The surface this binder covers is mostly loop. One stretch of the target offers two histidines, a leucine and a valine, and a second offers a phenylalanine among prolines and a glutamate. Two arginines on a helix add positive charge to the site. The target is a peptidase from Aurantimonas aggregata, possibly just one domain of it, and the binder is a 68-residue minibinder with three helices.

The target sequence: MVGADPDRVVATARSWRGTPYHDHASLKGVGCDCLGLARGIWREVVGPEPFPIPPYSRDWGETGPREVLAEGVRRMMPEITASEAGPGALVLFRMKPRAITKHVGILTGNDTFLHAYERLGVVEEPLAHAWRRRIAFAFLFPQR

The starting design: QRILTPELVKEAQKQLKQLYDQYMAKGGKDPDFDQAHQELKNELDTGRAAAEKVLSYLYMIEQLLAAQ

In silico complex, binder last:
Amino acid sequence: MVGADPDRVVATARSWRGTPYHDHASLKGVGCDCLGLARGIWREVVGPEPFPIPPYSRDWGETGPREVLAEGVRRMMPEITASEAGPGALVLFRMKPRAITKHVGILTGNDTFLHAYERLGVVEEPLAHAWRRRIAFAFLFPQR
Amino acid sequence: QRILTPELVKEAQKQLKQLYDQYMAKGGKDPDFDQAHQELKNELDTGRAAAEKVLSYLYMIEQLLAAQ
């Protein structure tokens, strides 16, 4: 299973650092949310976003316990296990034991990741045990 | 009200062009899209583009494109 060049994905992700947090946005330096960060990396590394992609419509997250985001990402990106995930992998975090996964991050080093977080915007931080144990799904950005 | 730097205006213009190209590839016949596109283009051309307006227009354009 071959994905996009991890060094290219990591460099792209890091170019988004400092983008302020803004719901539903995906514009480098201006505003994005966690999905918007992944969408921006997709546009730069893979190509144009298909629309609709993953379901961020009014039904997203409202249909009960279904993993709507993970299912949508799975249709577009090769899935790998959390233990296989390394730099350049897109990861979905489960923030509470029974919650559906809605939080997105990109692994940037062996022990670092980048994400958009509400108070902080796009930041890179240590992939501490608390974050690592919450990785529920992982994916590769595909080749162009 | 945060005003975009020239560099950030260029980022917005690049994204708007990509969305417009996708719209045209789908046939490009939606007056609501055409109006939102023109309004964002005008905002970006003012030299005083407000971040919140730009993000709001981009969101609207994305929703209109998804409805194509």

Nothing here comes from a binding experiment: every structure and every effect is a prediction.

At the start, the binder's R2, L4 and L8 gather around target V30. Along its first helix, A12 and Q15 meet target L27, while L19 and Q22 reach target F51. On its third helix, L55, L58 and Y59 cover the histidine-bearing loop, E62 forms a salt bridge with target R39, and L65 leans on target F51. Each mutant is built from the best design so far and compared with it, and all changes are in the binder.

Next to the starting design, the V54I mutant is predicted to bind about equally well. Valine at this third-helix position only grazes target L27, and isoleucine does the same. The extra carbon apparently finds no new surface to bury, and V54 stays.

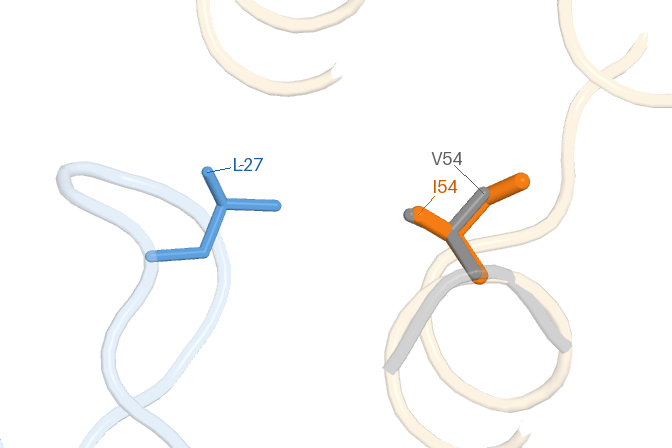
V54I beside target L27, with the old side chain in gray, the new one in orange and target residues in blue. The close-ups each come from a single predicted structure, whose polar contacts are dashed; the text goes by what most predictions agree on, which may be fewer bonds.

For R2K/L65F, the computed result is tighter binding. In the binder's opening loop, R2 lies against target V30 and hydrogen bonds to its backbone, whereas lysine makes no lasting contact. Near the end of the third helix, phenylalanine takes over the leucine's contact with target F51. Pairing two aromatic rings is the likelier source of the gain, though this mutant alone cannot separate the changes. Both are carried forward.

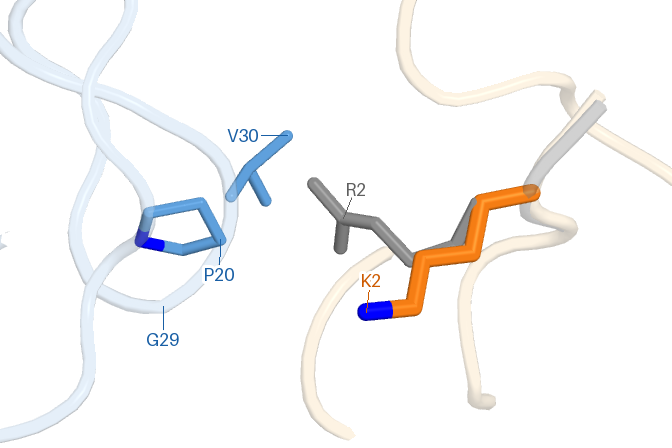
R2K, shown with target P20, G29 and V30.

Predicted binding under H37Y/E52K is severely impaired. Position 37, on the second helix, stays clear of the target as either histidine or tyrosine. On the third helix, however, E52 hydrogen bonds to target H22 in the best design so far, and lysine loses that contact. A carboxylate can accept a hydrogen bond from histidine and a charged lysine cannot, which makes E52K the natural suspect, although H37Y could affect the binder's own fold. Neither is kept.

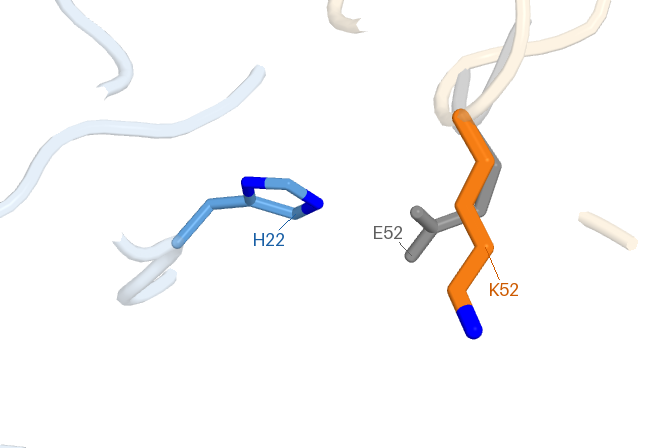
E52K and target H22.

As I read the prediction, K2R is a gain for binding. Restoring the arginine brings back both the contact with target V30 and the hydrogen bond to its backbone. Arginine's flat, hydrogen-rich tip seems better suited to this spot than lysine's amine, despite their shared charge. This becomes the best design so far, and because it differs from the start only by L65F, the phenylalanine can now take credit for the earlier gain.

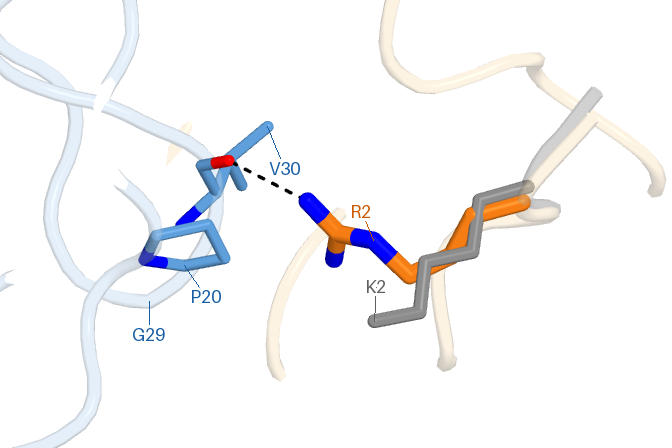
K2R near target P20, G29 and V30.

The Q18L mutant's modelled binding parallels that of the best design so far. Glutamine and leucine at this first-helix position both merely brush target R43. Nearby, the binder's Q15 loses its hydrogen bond to the backbone of target S26, with no evident net cost. Q18 stays.

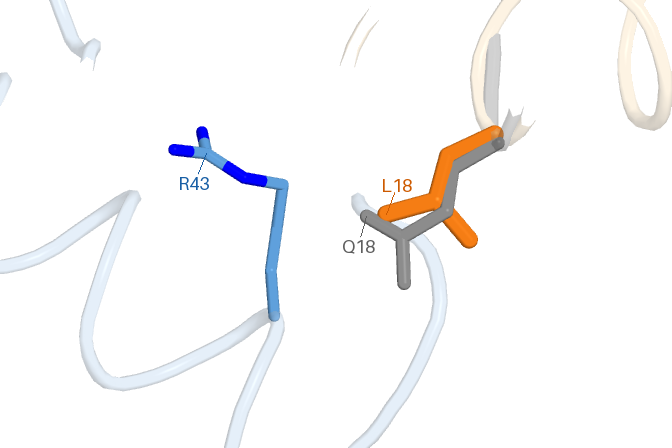
Q18L next to target R43.

R2I/E11W comes out far worse in the prediction. Isoleucine has no side-chain donor to replace the bond from R2 to target V30, and tryptophan puts a large ring on the first helix where E11 only skims target L27 and K28. The mutant cannot be placed reliably on the target, so its contacts are unknown and the blame cannot be divided. Both changes are dropped.

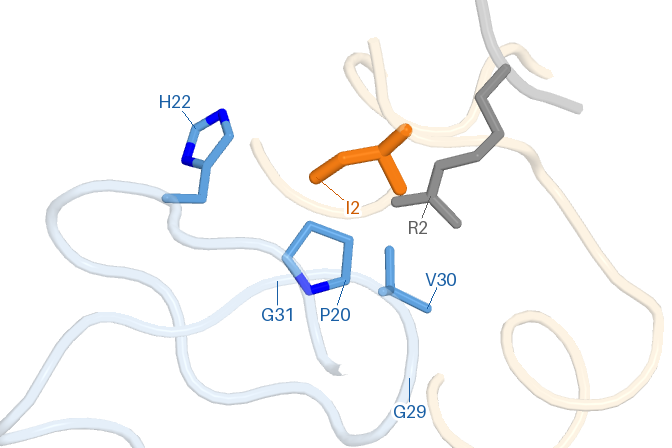
R2I, with the mutant laid onto the earlier design's pose, among target P20, H22, G29, V30 and G31.

Compared with the best design so far, L58Y is expected to bind worse. Tyrosine still rests on target L27 from the third helix, as leucine does, but contacts shift around it. The binder's L8 leaves target V30, A12 leaves target L27, and Q22 loses a hydrogen bond to the backbone of target E49. New contacts from binder E11 to target K28 and binder A66 to target P52 do not make up for this. The larger ring may nudge the first helix out of place, and L58 stays.

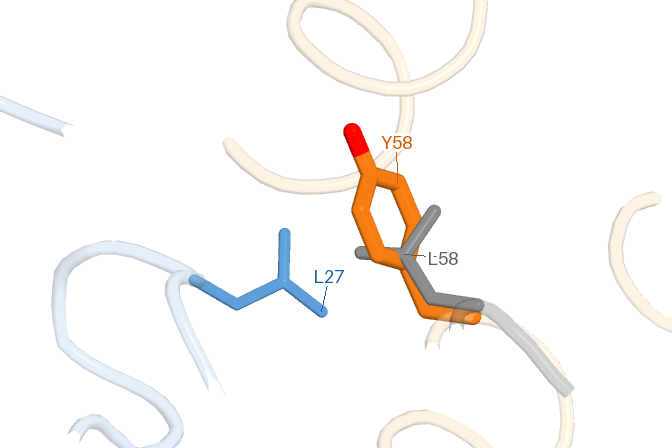
L58Y against target L27.

The calculation for E52R/L55M gives much weaker binding. Arginine at 52 keeps only a glancing contact with target H22, without the hydrogen bond. One helical turn away, L55 nestles among target H22, A25, L27, V30 and G31. Methionine reaches all of these except L27, which the binder's Q15 also lets go. Either the missing bond or the poorer fit of an unbranched side chain could be responsible, and the pair is discarded.

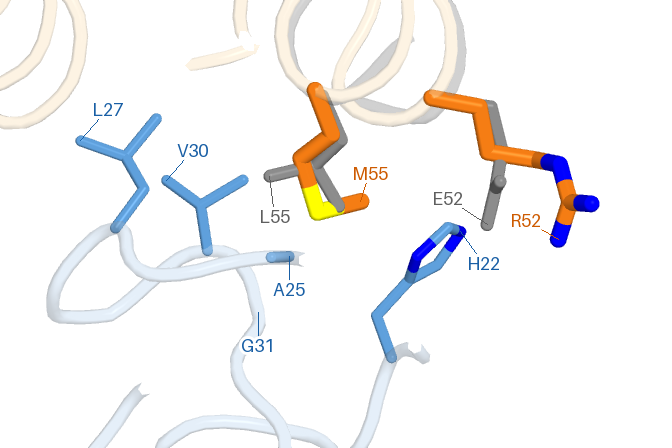
L55M and E52R with target H22, A25, L27, V30 and G31.

Under E62R, modelled binding is badly impaired. The third-helix glutamate forms a salt bridge with target R39 and touches target F51, although it also sits near the like-charged target E49. An arginine might seem a good partner for E49, but it would face a positive charge at R39. No trustworthy bound structure emerges for the mutant, so I can only infer that the salt bridge matters more than the nearby repulsion. E62 is retained.

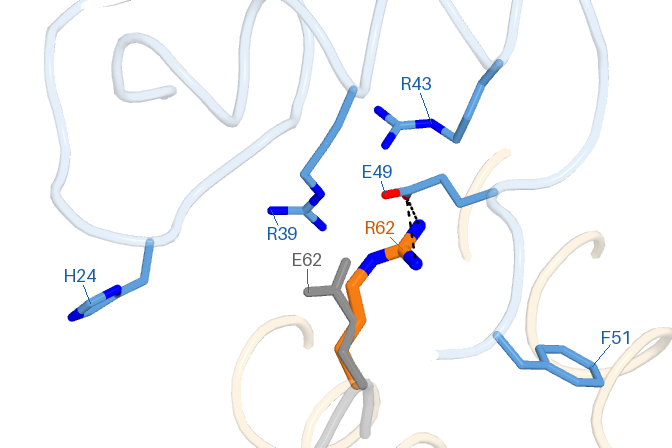
E62R amid target H24, R39, R43, E49 and F51.

Going by the model, E52Q/A66N is a large loss for binding. At the end of the third helix, alanine hardly reaches target F51, while asparagine lies against target F51 and P52 and hydrogen bonds to the backbone of target I53. The binder's Q22 also picks up target F51. Yet glutamine at 52, despite its resemblance to glutamate, loses the bond to target H22. That loss is shared with the other two mutants at 52, which points to the carboxylate, though each carries a second change. Neither change is adopted.

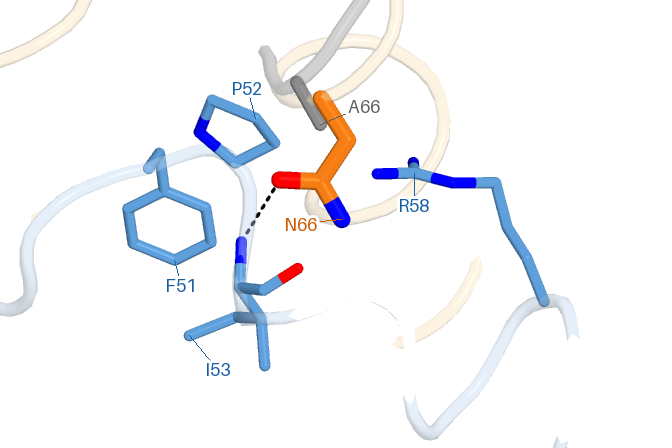
A66N alongside target F51, P52, I53 and R58.

In predicted binding, E11R underperforms the best design so far. Where glutamate has only a light touch on target L27 and K28, arginine settles against K28 and hydrogen bonds to its backbone. The added contacts do not explain the loss. One possibility is that a positive charge beside a lysine costs more than the bond returns. The change is not kept.

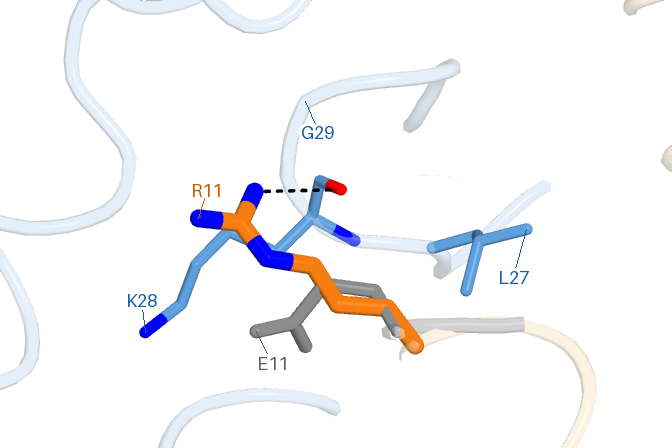
E11R with target L27, K28 and G29.

M60K registers as better for computed binding. Neither methionine nor lysine at this third-helix position holds any contact with the target, so the interface offers no explanation. Lysine may suit the binder's own surface or alter its overall charge helpfully, but that is conjecture. K60 joins the best design so far.

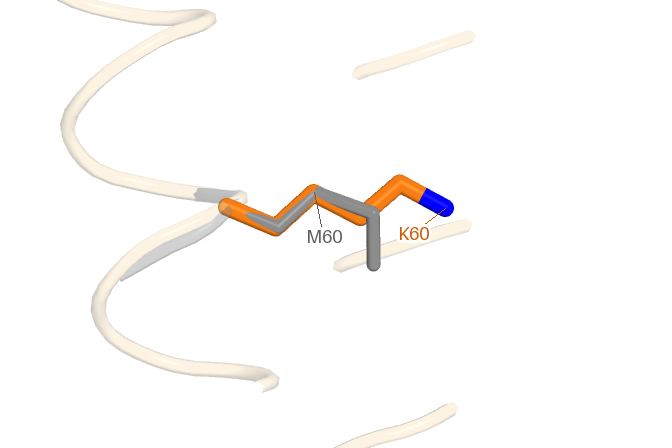
M60K, with no target residue close enough to be drawn.

Set against that new best, R2N is predicted to bind far worse. Asparagine gives up both of the arginine's interactions with target V30, the side-chain contact and the backbone hydrogen bond. It can donate hydrogen bonds but is probably too short to reach. Since the longer lysine also misses them, the site seems to favor arginine's combination of length and shape. R2 stays.

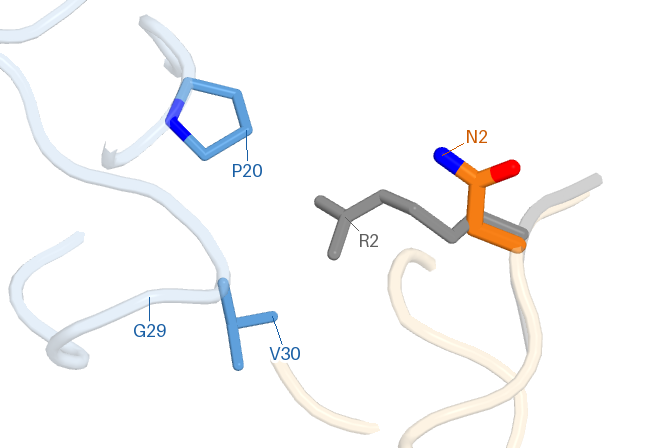
R2N near target P20, G29 and V30.

The computed outcome for R2W/Q15Y is weaker binding. Tryptophan covers target P20 and V30 but lacks the backbone bond. On the first helix, Q15 hydrogen bonds to target R43 and the backbone of target S26, and lies against target L27 and R43. Tyrosine keeps touching R43 but bonds to target R39 and E49 instead, leaving S26 and L27 behind. The binder's L55 also loses target A25, while E62 is no longer close to target E49. The new contacts appear not to repay the old, and both changes are set aside.

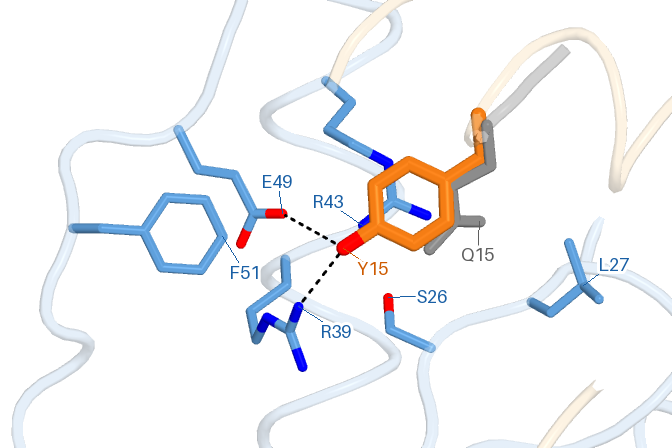
Q15Y among target S26, L27, R39, R43, E49 and F51.

Predicted binding is roughly preserved under Y59N. The third-helix tyrosine rests against target H24, which the smaller asparagine scarcely reaches, and the binder's L55 again loses target A25. Both contacts therefore look fairly dispensable, a reminder that touching the target is no proof of contributing much. With nothing gained, Y59 stays.

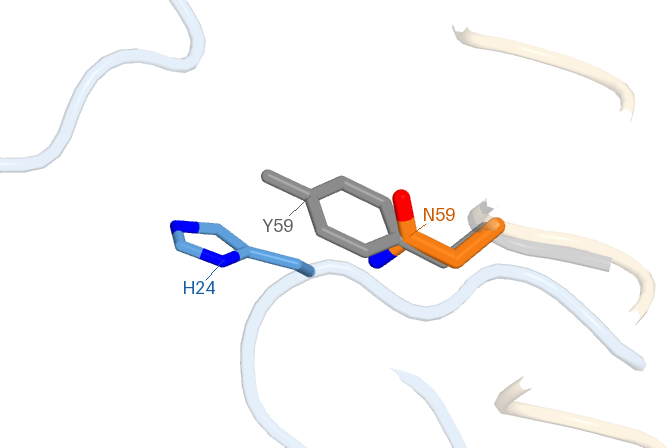
Y59N beside target H24.

I read L19F/L55E as a heavy loss in predicted binding. L19 meets target F51 from the first helix, and L55 fills the largely nonpolar patch around target A25, L27 and V30. Burying a glutamate there would mean stripping water from a charge, which is my main suspicion, though a bulkier residue at 19 could also crowd F51. The mutant's placement is too uncertain to tell, and both leucines remain.

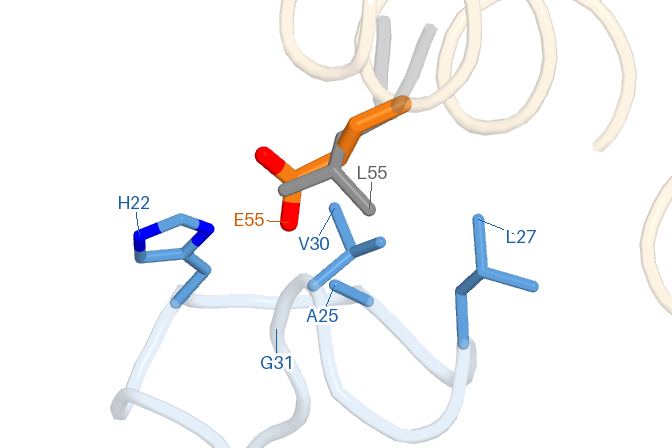
L55E with target H22, A25, L27, V30 and G31.

The modelled binding of L4F falls far short of the best design so far. Phenylalanine touches target V30 from the opening loop, just as leucine does. But the binder's R2 loses both its contact and its hydrogen bond with V30, and Q15 slips off target L27. The ring seems to claim room that the arginine needs, so L4 stays.

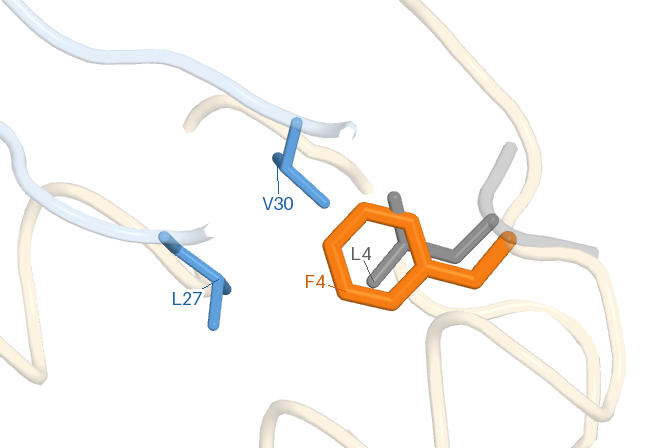
L4F next to target L27 and V30.

E11I/D45N comes back with better predicted binding. E11 lies against target K28 in the best design so far, while isoleucine only grazes target L27 and K28. Position 45, on the second helix, is out of contact before and after. The contacts do not account for the gain. Each change removes a negative charge, and like M60K this makes the binder more positive overall, but so does the unfavorable E11R, so charge alone is no explanation. Both are carried forward, with the credit unassigned.

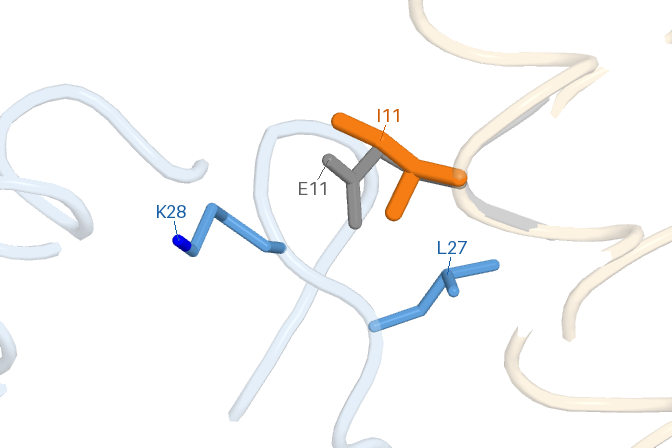
E11I beside target L27 and K28.

Next to the best design so far, Q22L is expected to bind about as well. The first-helix glutamine touches target P48 and hydrogen bonds to the backbone of target E49. Leucine keeps the proline contact and gives up the bond. That bond may be worth little, or a greasier contact may offset it. Q22 stays.

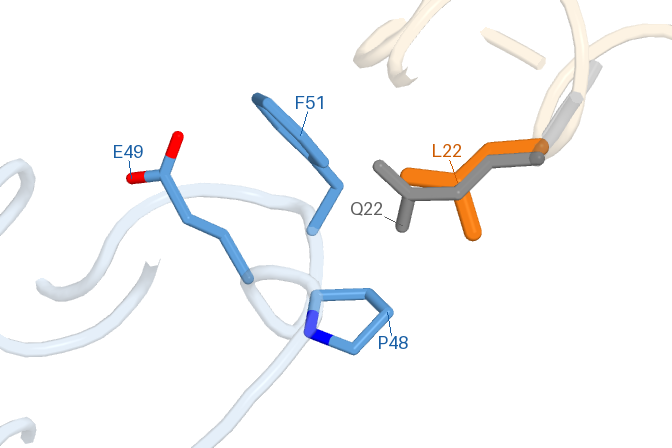
Q22L with target P48, E49 and F51.

The best design overall carries E11I/D45N/M60K/L65F. It is predicted to bind far better than the start, and its interface is modelled with confidence.

Its sequence: QRILTPELVKIAQKQLKQLYDQYMAKGGKDPDFDQAHQELKNELNTGRAAAEKVLSYLYKIEQLFAAQ

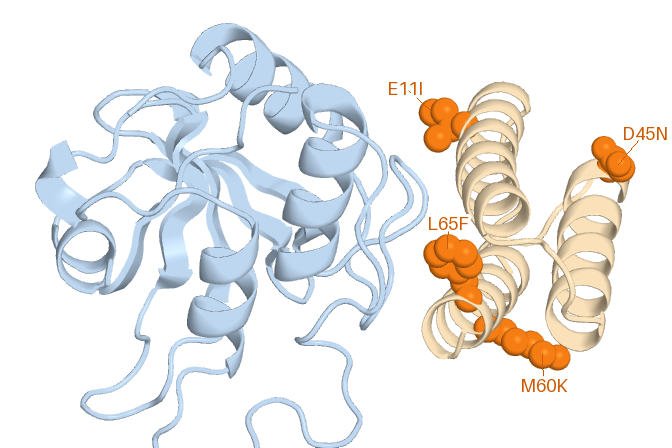
The final complex, with the target in pale blue, the binder in pale orange and the side chains that differ from the start as orange spheres.

For this target, the predictions favor nonpolar side chains of the right size, flanked by a few well-placed polar ones. Around target L27 and V30, that means leucines at binder positions 4 and 58 and, on less direct evidence, 55, with L8 and A12 completing the patch. At target F51, they favor phenylalanine at binder position 65, accompanied by L19. The main polar anchors are binder R2 to the backbone of target V30, binder E62 to target R39 and, probably, binder E52 to target H22. Binder Q15 bridges target S26 and R43, but is never changed alone.

Binder positions 18, 22, 54 and 59 tolerate the substitutions tried. Lysine at 60 and the pair of I11 and N45 improve predicted binding for reasons the contacts do not reveal. The predictions argue against aromatic rings at 4 or 58, arginine at 11 or 62, and giving up R2, and more tentatively against replacing E52 or burying a charge at 55. An added hydrogen bond is no guarantee of better predicted binding, so check what a change does to the contacts already in place.